This site on the DUF4087 domain-containing protein is mostly loop, rich in glycine and small polar residues, with a few aromatic and acidic side chains among them. The chemical problem is to grip a surface that offers much bare backbone, where any polar group that gives up water needs a new partner.

Target sequence: MAQNTAVPSTSRAAPLENRCGWFHNPTPGNATLTDRDGEWVISTQGGASAEGDWPVFTDAQWKKTNGHYGHGCACMKVVVDRSEQRVLRIASATAKPLKACREDRALPRP

Starting binder, a 74-residue helical minibinder: NNNMKKLQPVQAIDILDDFEFLLGEYMKENGGKPTEEQVLKVQELMKSKMRRYGASDEYIAIMLKKLIEIAKKL

All structures and binding effects here are computed, and none has been tested experimentally. A script picks the replacements, and each round modifies the incumbent, the best design so far.

## Round 1: positions 14, 21 and 52

The binder changes D to H at position 14, F to I at 21 and R to M at 52. D14 hydrogen bonds to target N25 and the G29 backbone, F21 rests on target Q45, and R52 bonds to the target's S49 backbone. Compared with the incumbent, the trio produces much looser predicted binding. No reliable pose emerges. Lost hydrogen bonds are a plausible cause, but no single replacement can be blamed.

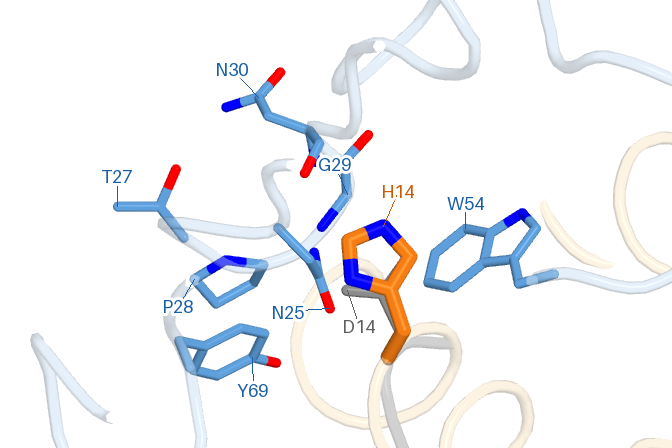
D to H at position 14, laid onto the earlier pose near N25, G29 and W54, with the old side chain gray, the new one orange and target residues blue. Throughout, dashed lines are the polar contacts of just the one model drawn; the description keeps to bonds found in a majority of the models.

## Round 2: position 45

L to Y at position 45 replaces a second-helix leucine lying against target G46. The variant is likely a far poorer binder than the incumbent. Its placement is uncertain; the longer, rigid ring may fit badly against the glycine loop.

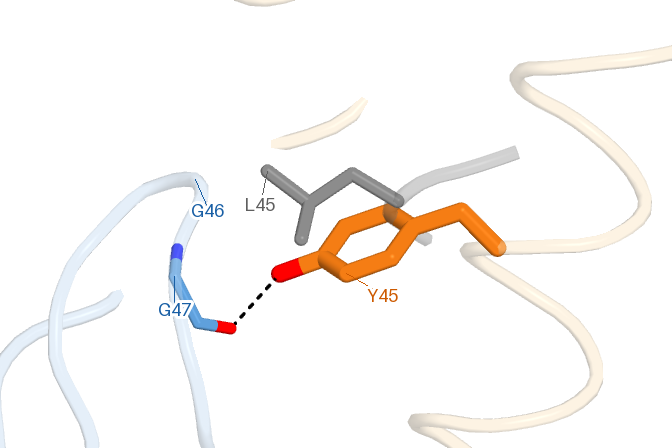
L to Y at position 45, beside target G46 and G47.

## Round 3: position 10

V to A at position 10 shortens a first-helix side chain that packs against target W54. Predicted affinity turns out higher, and this becomes the incumbent. A10 only grazes W54, and binder Q8 loses its contact with that ring, while binder D14 gains one with target P28. Alanine favors helices more than valine does, and its small size may let this helix settle better.

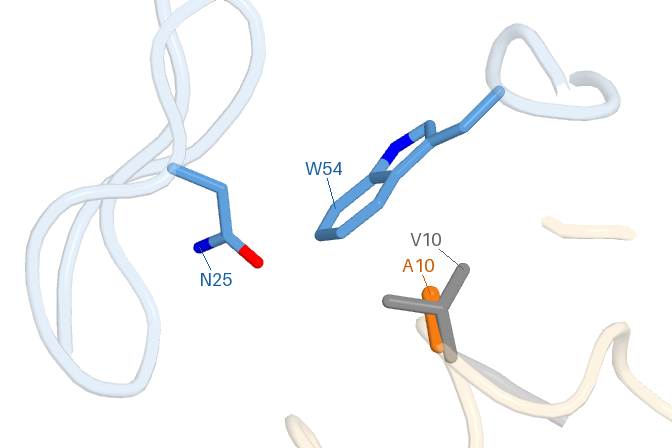
V to A at position 10, near target N25 and W54.

## Round 4: position 52

R to Y at position 52 removes an arginine that lies along target S49 and E51 and hydrogen bonds to the S49 backbone. Modelled binding is much looser than the incumbent's, with no dependable pose. Tyrosine probably cannot match arginine's flexible reach or its positive charge beside the acidic E51.

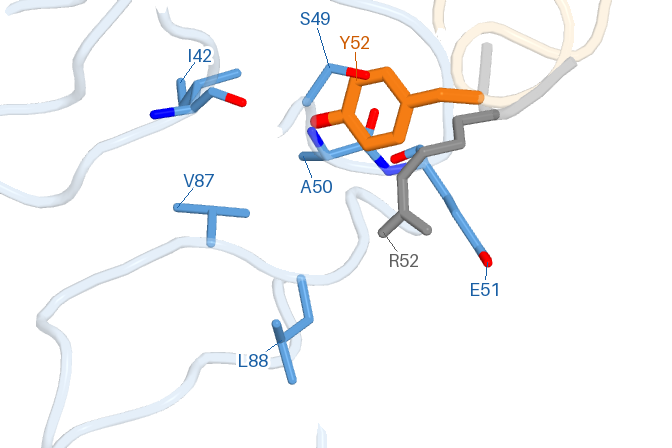
R to Y at position 52, laid onto the earlier pose near target S49, E51 and L88.

## Round 5: position 45

L to Y at position 45 returns, now alongside A10, again replacing the leucine on target G46. It is likely a much poorer binder than the incumbent. Y45 packs on target G46 and G47 and hydrogen bonds to their backbone, but binder K49 loses its bond to the target's T44 backbone. The ring may gain its contacts at the expense of a neighbor's fit.

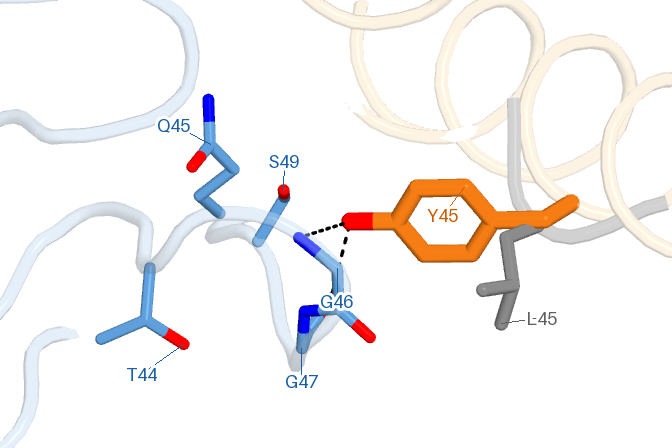
L to Y at position 45, with target residues T44 through G47 and S49.

## Round 6: position 8

Q to T at position 8 alters a binder loop residue that leans on target D53. Computed affinity turns out far lower, and the binder finds no clear placement. Threonine stays polar but is shorter and branches near the backbone, so reach or loop shape may matter.

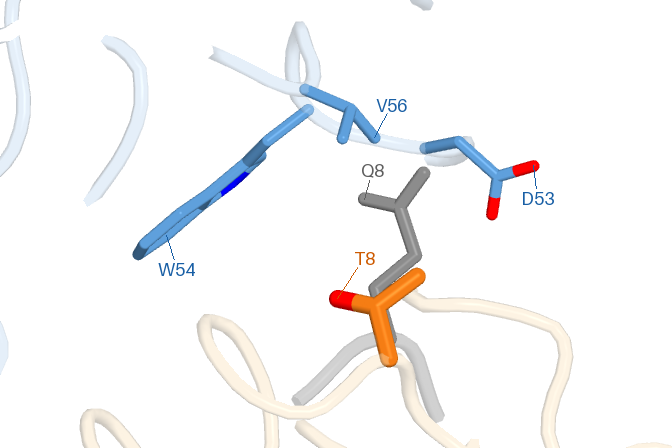
Q to T at position 8, laid onto the earlier pose near target D53, W54 and V56.

## Round 7: positions 14, 22 and 53

The replacements are D to I at position 14, L to R at 22 and Y to V at 53. D14 bonds to target N25 and G29, L22 touches target Q45 and G46, and Y53 lies against target S49 and W54. Together they produce much looser predicted binding than the incumbent. The pose is unresolved. Isoleucine cannot make the aspartate's side-chain hydrogen bonds, though the other changes may also contribute.

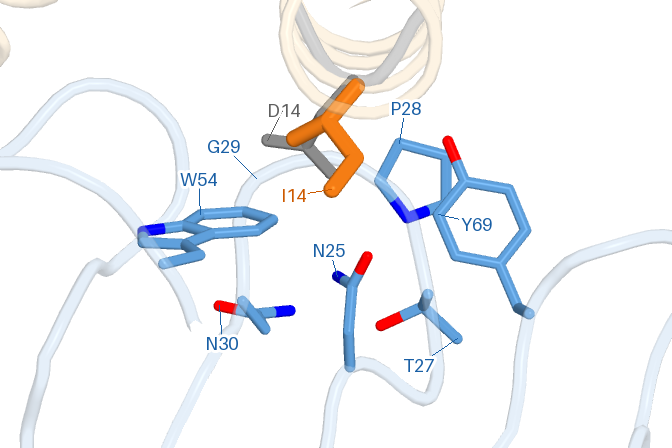
D to I at position 14, laid onto the earlier pose near target N25, P28, G29 and W54.

## Round 8: position 10

A to Y at position 10 puts a ring where alanine just brushes target W54. This is likely a far poorer binder than the incumbent. No credible complex forms in the model, perhaps because tyrosine crowds the tryptophan.

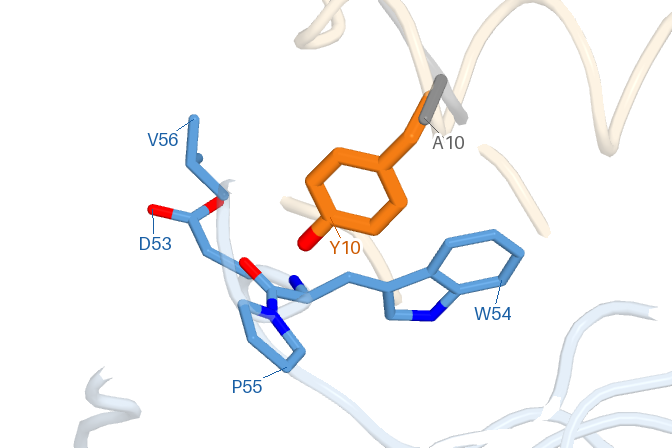
A to Y at position 10, laid onto the earlier pose beside target residues D53 through V56.

## Round 9: positions 10, 13 and 53

This round combines A to L at position 10, I to A at 13 and Y to A at 53. The old residues respectively graze target W54, touch H68, and pack against S49 and W54. Predicted affinity turns out about unchanged, so the incumbent stays.

L10 reaches target W54, F57 and W62, A13 still touches target H68, and A53 only skims the target's A50 to D53 stretch. Binder Q8 picks up target V56, while binder D14 loses target P28. Gains and losses may cancel, but in this combination neither I13 nor Y53 is indispensable, and position 10 accepts a flexible aliphatic chain.

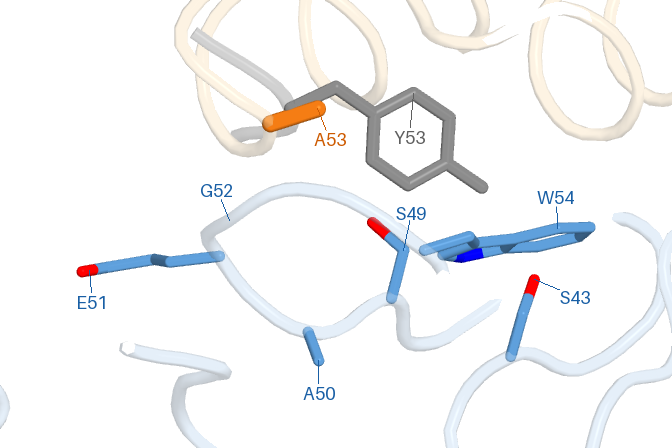
Y to A at position 53, near target S49, G52 and W54.

## Round 10: positions 17, 21 and 22

The binder takes D to S at position 17, F to Y at 21 and L to I at 22. D17 touches target P28 and hydrogen bonds to Y69, F21 and L22 both meet target Q45, and L22 also meets G46. The set produces much looser modelled binding than the incumbent, without a trustworthy pose. Serine may fall short of Y69, or isoleucine may sit poorly in the helix; the effects cannot be separated.

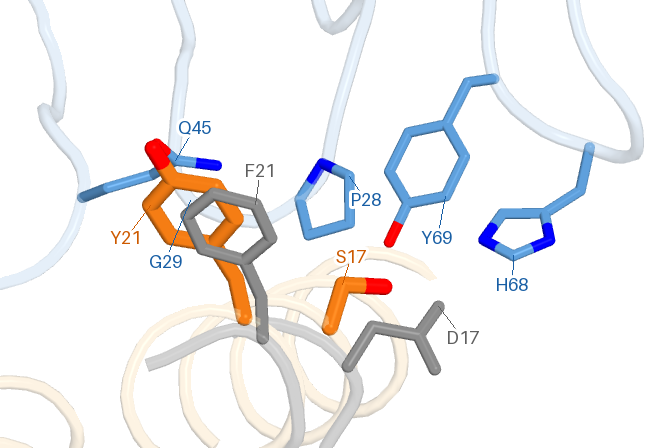
D to S at position 17 and F to Y at 21, laid onto the earlier pose near target P28, Q45 and Y69.

## Round 11: positions 8, 21 and 49

Here the changes are Q to E at position 8, F to W at 21 and K to R at 49. Q8 contacts target D53, F21 contacts target Q45, and K49 hydrogen bonds to target S43 and the T44 backbone. The result is likely a far poorer binder than the incumbent, and its docking is uncertain. Glutamate could repel D53, and either larger side chain could crowd the target's loop.

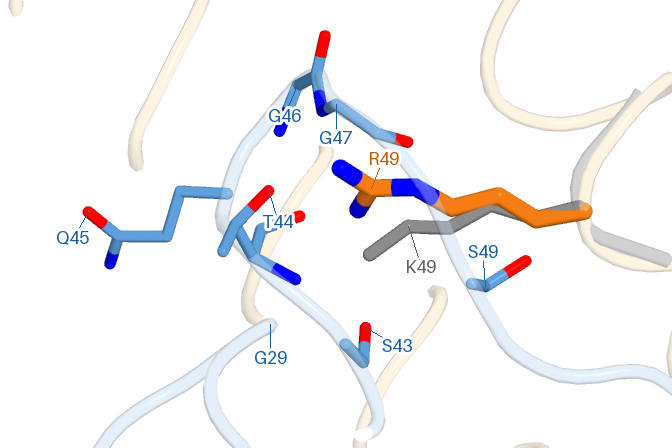
K to R at position 49, laid onto the earlier pose near target S43, T44 and S49.

## Round 12: position 10

A to W at position 10 replaces the alanine at the edge of target W54. Expected affinity turns out far lower, with no convincing pose. Together with the tyrosine result, this suggests that rigid aromatic bulk does not fit where leucine can adapt.

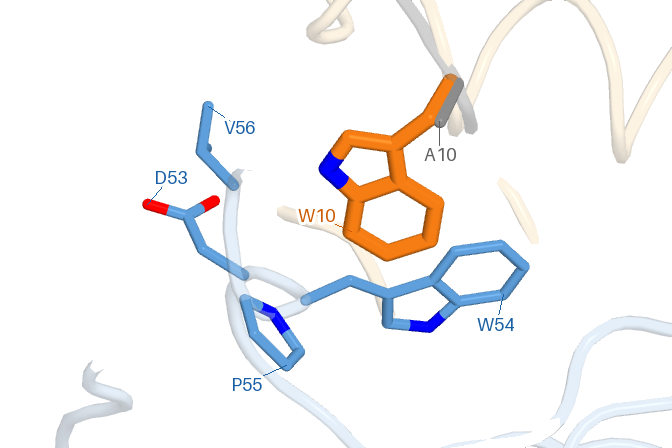
A to W at position 10, laid onto the earlier pose near target W54, P55 and V56.

## Round 13: positions 11, 14 and 22

The replacements are Q to P at position 11, D to L at 14 and L to Y at 22. Q11 bonds to the target's G52 backbone, D14 bonds to target N25 and G29, and both touch W54. L22 lies on target Q45 and G46. Predicted binding is much looser than the incumbent's, and the model cannot place the binder. Polar contacts are given up and proline may distort the helix, but the cause is not isolated.

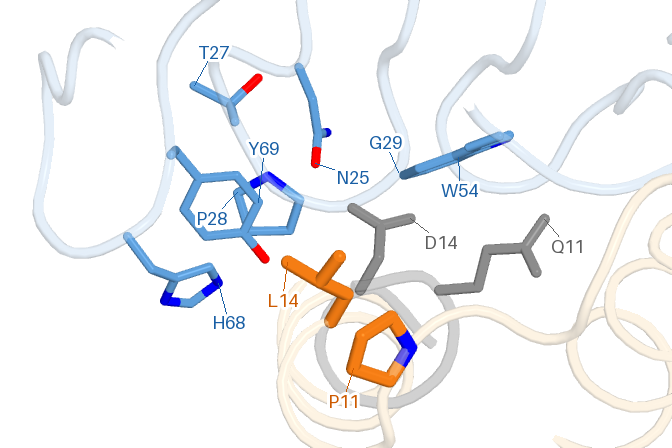
D to L at position 14 and Q to P at 11, laid onto the earlier pose near target N25, G29 and W54.

## Round 14: positions 13, 46 and 67

The binder changes I to K at position 13, M to S at 46 and L to M at 67. I13 touches target H68, while M46 and L67 have no persistent target contact. This is likely a much poorer binder than the incumbent, with no settled pose. Contacts explain little here: lysine may suit H68 poorly, or the other replacements may disturb the binder's own fold.

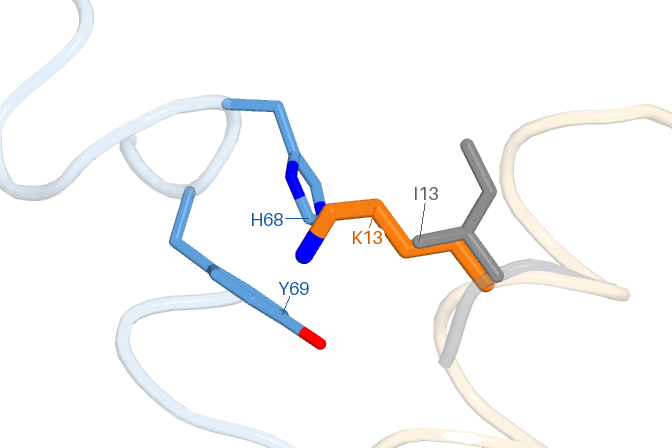
I to K at position 13, laid onto the earlier pose near target H68 and Y69.

## Round 15: position 8

Q to V at position 8 replaces the glutamine against target D53. Predicted affinity turns out far lower, and no firm pose appears. Valine shares threonine's short, branched shape, which suggests that this loop position prefers glutamine's length and flexibility.

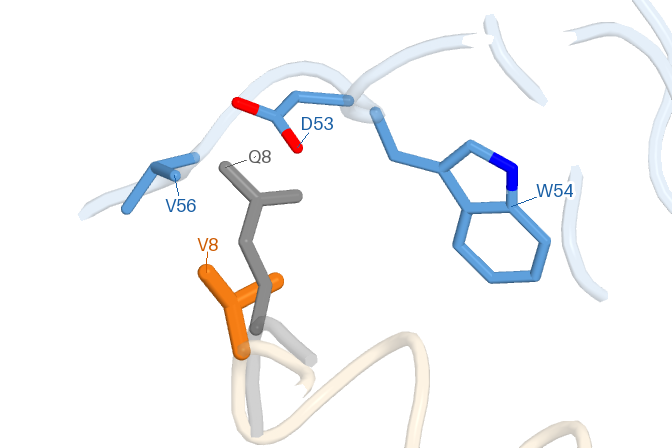
Q to V at position 8, laid onto the earlier pose near target D53, W54 and V56.

## Round 16: positions 21, 22 and 52

This round brings F to L at position 21, L to T at 22 and R to N at 52. F21 and L22 cover target Q45, and R52 runs along target S49 and E51. The combination produces much looser computed binding than the incumbent. The binding mode is unclear. All three side chains shrink and the arginine's charge disappears, so several losses may add up.

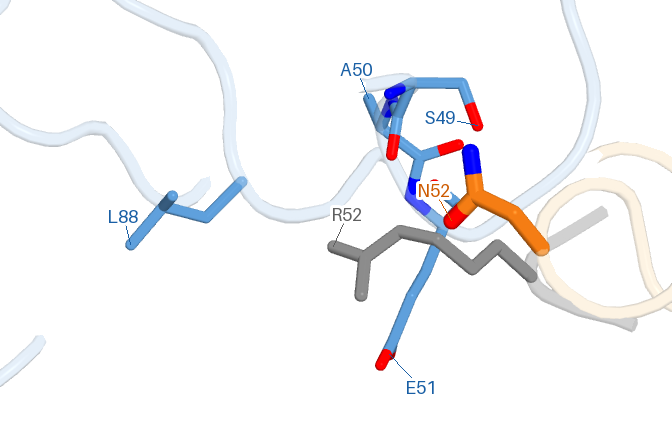
R to N at position 52, laid onto the earlier pose near target S49, E51 and L88.

## Round 17: position 18

D to I at position 18 replaces an aspartate that touches target G29 in the incumbent. The variant is likely a far poorer binder. I18 packs on both P28 and G29 of the target, but binder D14 loses its bond to target N25. Binder K49 trades its bond to target S43 for others to S49 and the G47 backbone. A nonpolar branch here seems to upset the surrounding polar network.

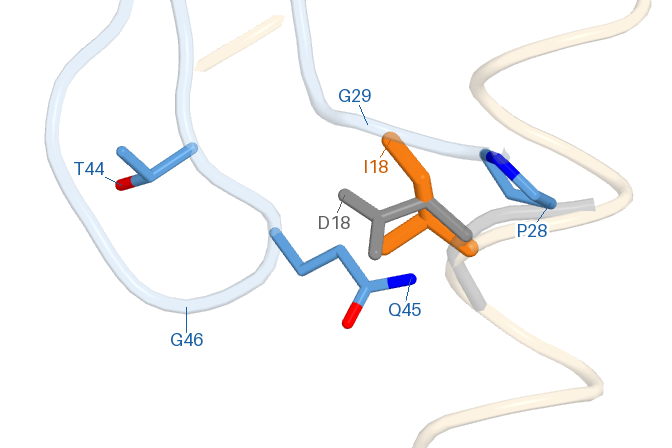
D to I at position 18, near target P28, G29 and Q45.

## Round 18: position 52

R to S at position 52 shortens the side chain that bonds to the target's S49 backbone and touches E51. Modelled affinity turns out far lower, with no secure placement. Since both a small polar residue and an aromatic one fare badly alone, arginine's combination of length, charge and hydrogen-bond donors probably matters.

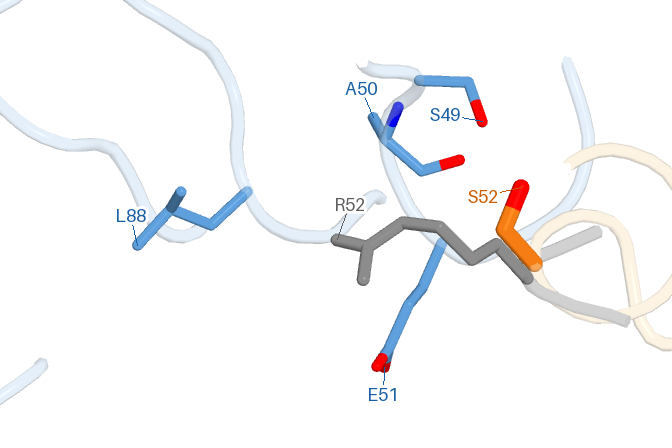
R to S at position 52, laid onto the earlier pose near target S49, E51 and L88.

## Round 19: positions 18, 21 and 53

The replacements are D to E at position 18, F to Y at 21 and Y to N at 53. D18 touches target G29, F21 touches target Q45, and Y53 packs on target S49 and W54. Compared with the incumbent, they produce tighter predicted binding, and all three are kept.

E18 spans target P28, G29 and Q45 and hydrogen bonds to the G46 backbone. Y21 stays on target Q45. N53 bonds to target S49 and makes a backbone-to-backbone bond with G52. Binder Q11 gains a bond to the target's W54 backbone, and binder Q8 reaches target V56. Better polar pairing plausibly explains the gain, though no replacement earns the credit alone. Y21 also appears in round 10, so that loss probably reflects its companions.

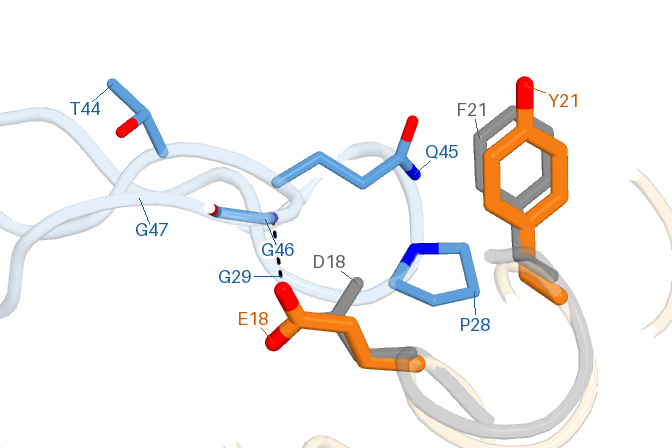
D to E at position 18 and F to Y at 21, near target P28, G29, Q45 and G46.

## What the predictions favor

The best design overall comes from round 19 and differs from the start by A10, E18, Y21 and N53. Its modelled interface is confident, and it is predicted to bind far better than the starting binder.

Final binder: NNNMKKLQPAQAIDILDEFEYLLGEYMKENGGKPTEEQVLKVQELMKSKMRRNGASDEYIAIMLKKLIEIAKKL

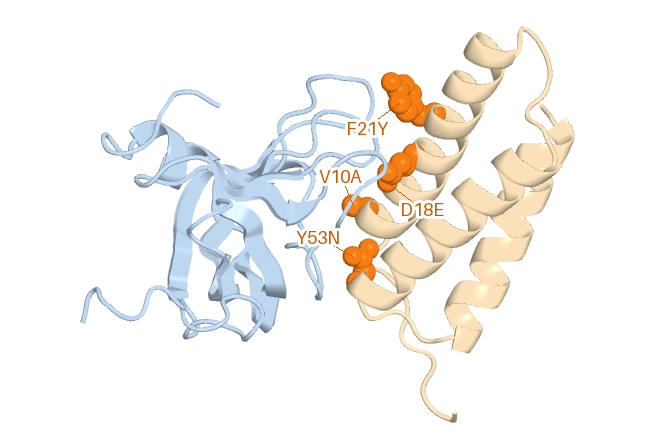
The final complex, with the target pale blue, the binder pale orange and side chains that differ from the start as orange spheres.

The predictions favor polar side chains that reach the target's loops and pair with their backbone. On the binder's first helix, Q11 bonds to target G52 and W54, D14 to N25 and G29, D17 to H68 and Y69, and E18 to G46. Positions 11, 14 and 17 change only in groups, so their individual importance is inferred from contacts.

On the binder's second helix, the favored residues are K49 for target S43 and T44, a small amide at 53 for target S49, and above all R52. In the final model this arginine forms a salt bridge with target E51 and bonds to the S49 and L88 backbone. Target D53 is met by a positive charge from binder K5 and a long, neutral amide from binder Q8.

Nonpolar packing is modest in the favored design: alanine at binder position 10, an aliphatic residue at 13 against target H68, a ring at 21 over target Q45, and leucines at 22 and 45 against target G46. The predictions argue against aromatic bulk at binder position 10, tyrosine at 45, short branched residues at 8, isoleucine at 18 and giving up the arginine at 52. Added contacts appear worthwhile only when the neighboring hydrogen bonds survive.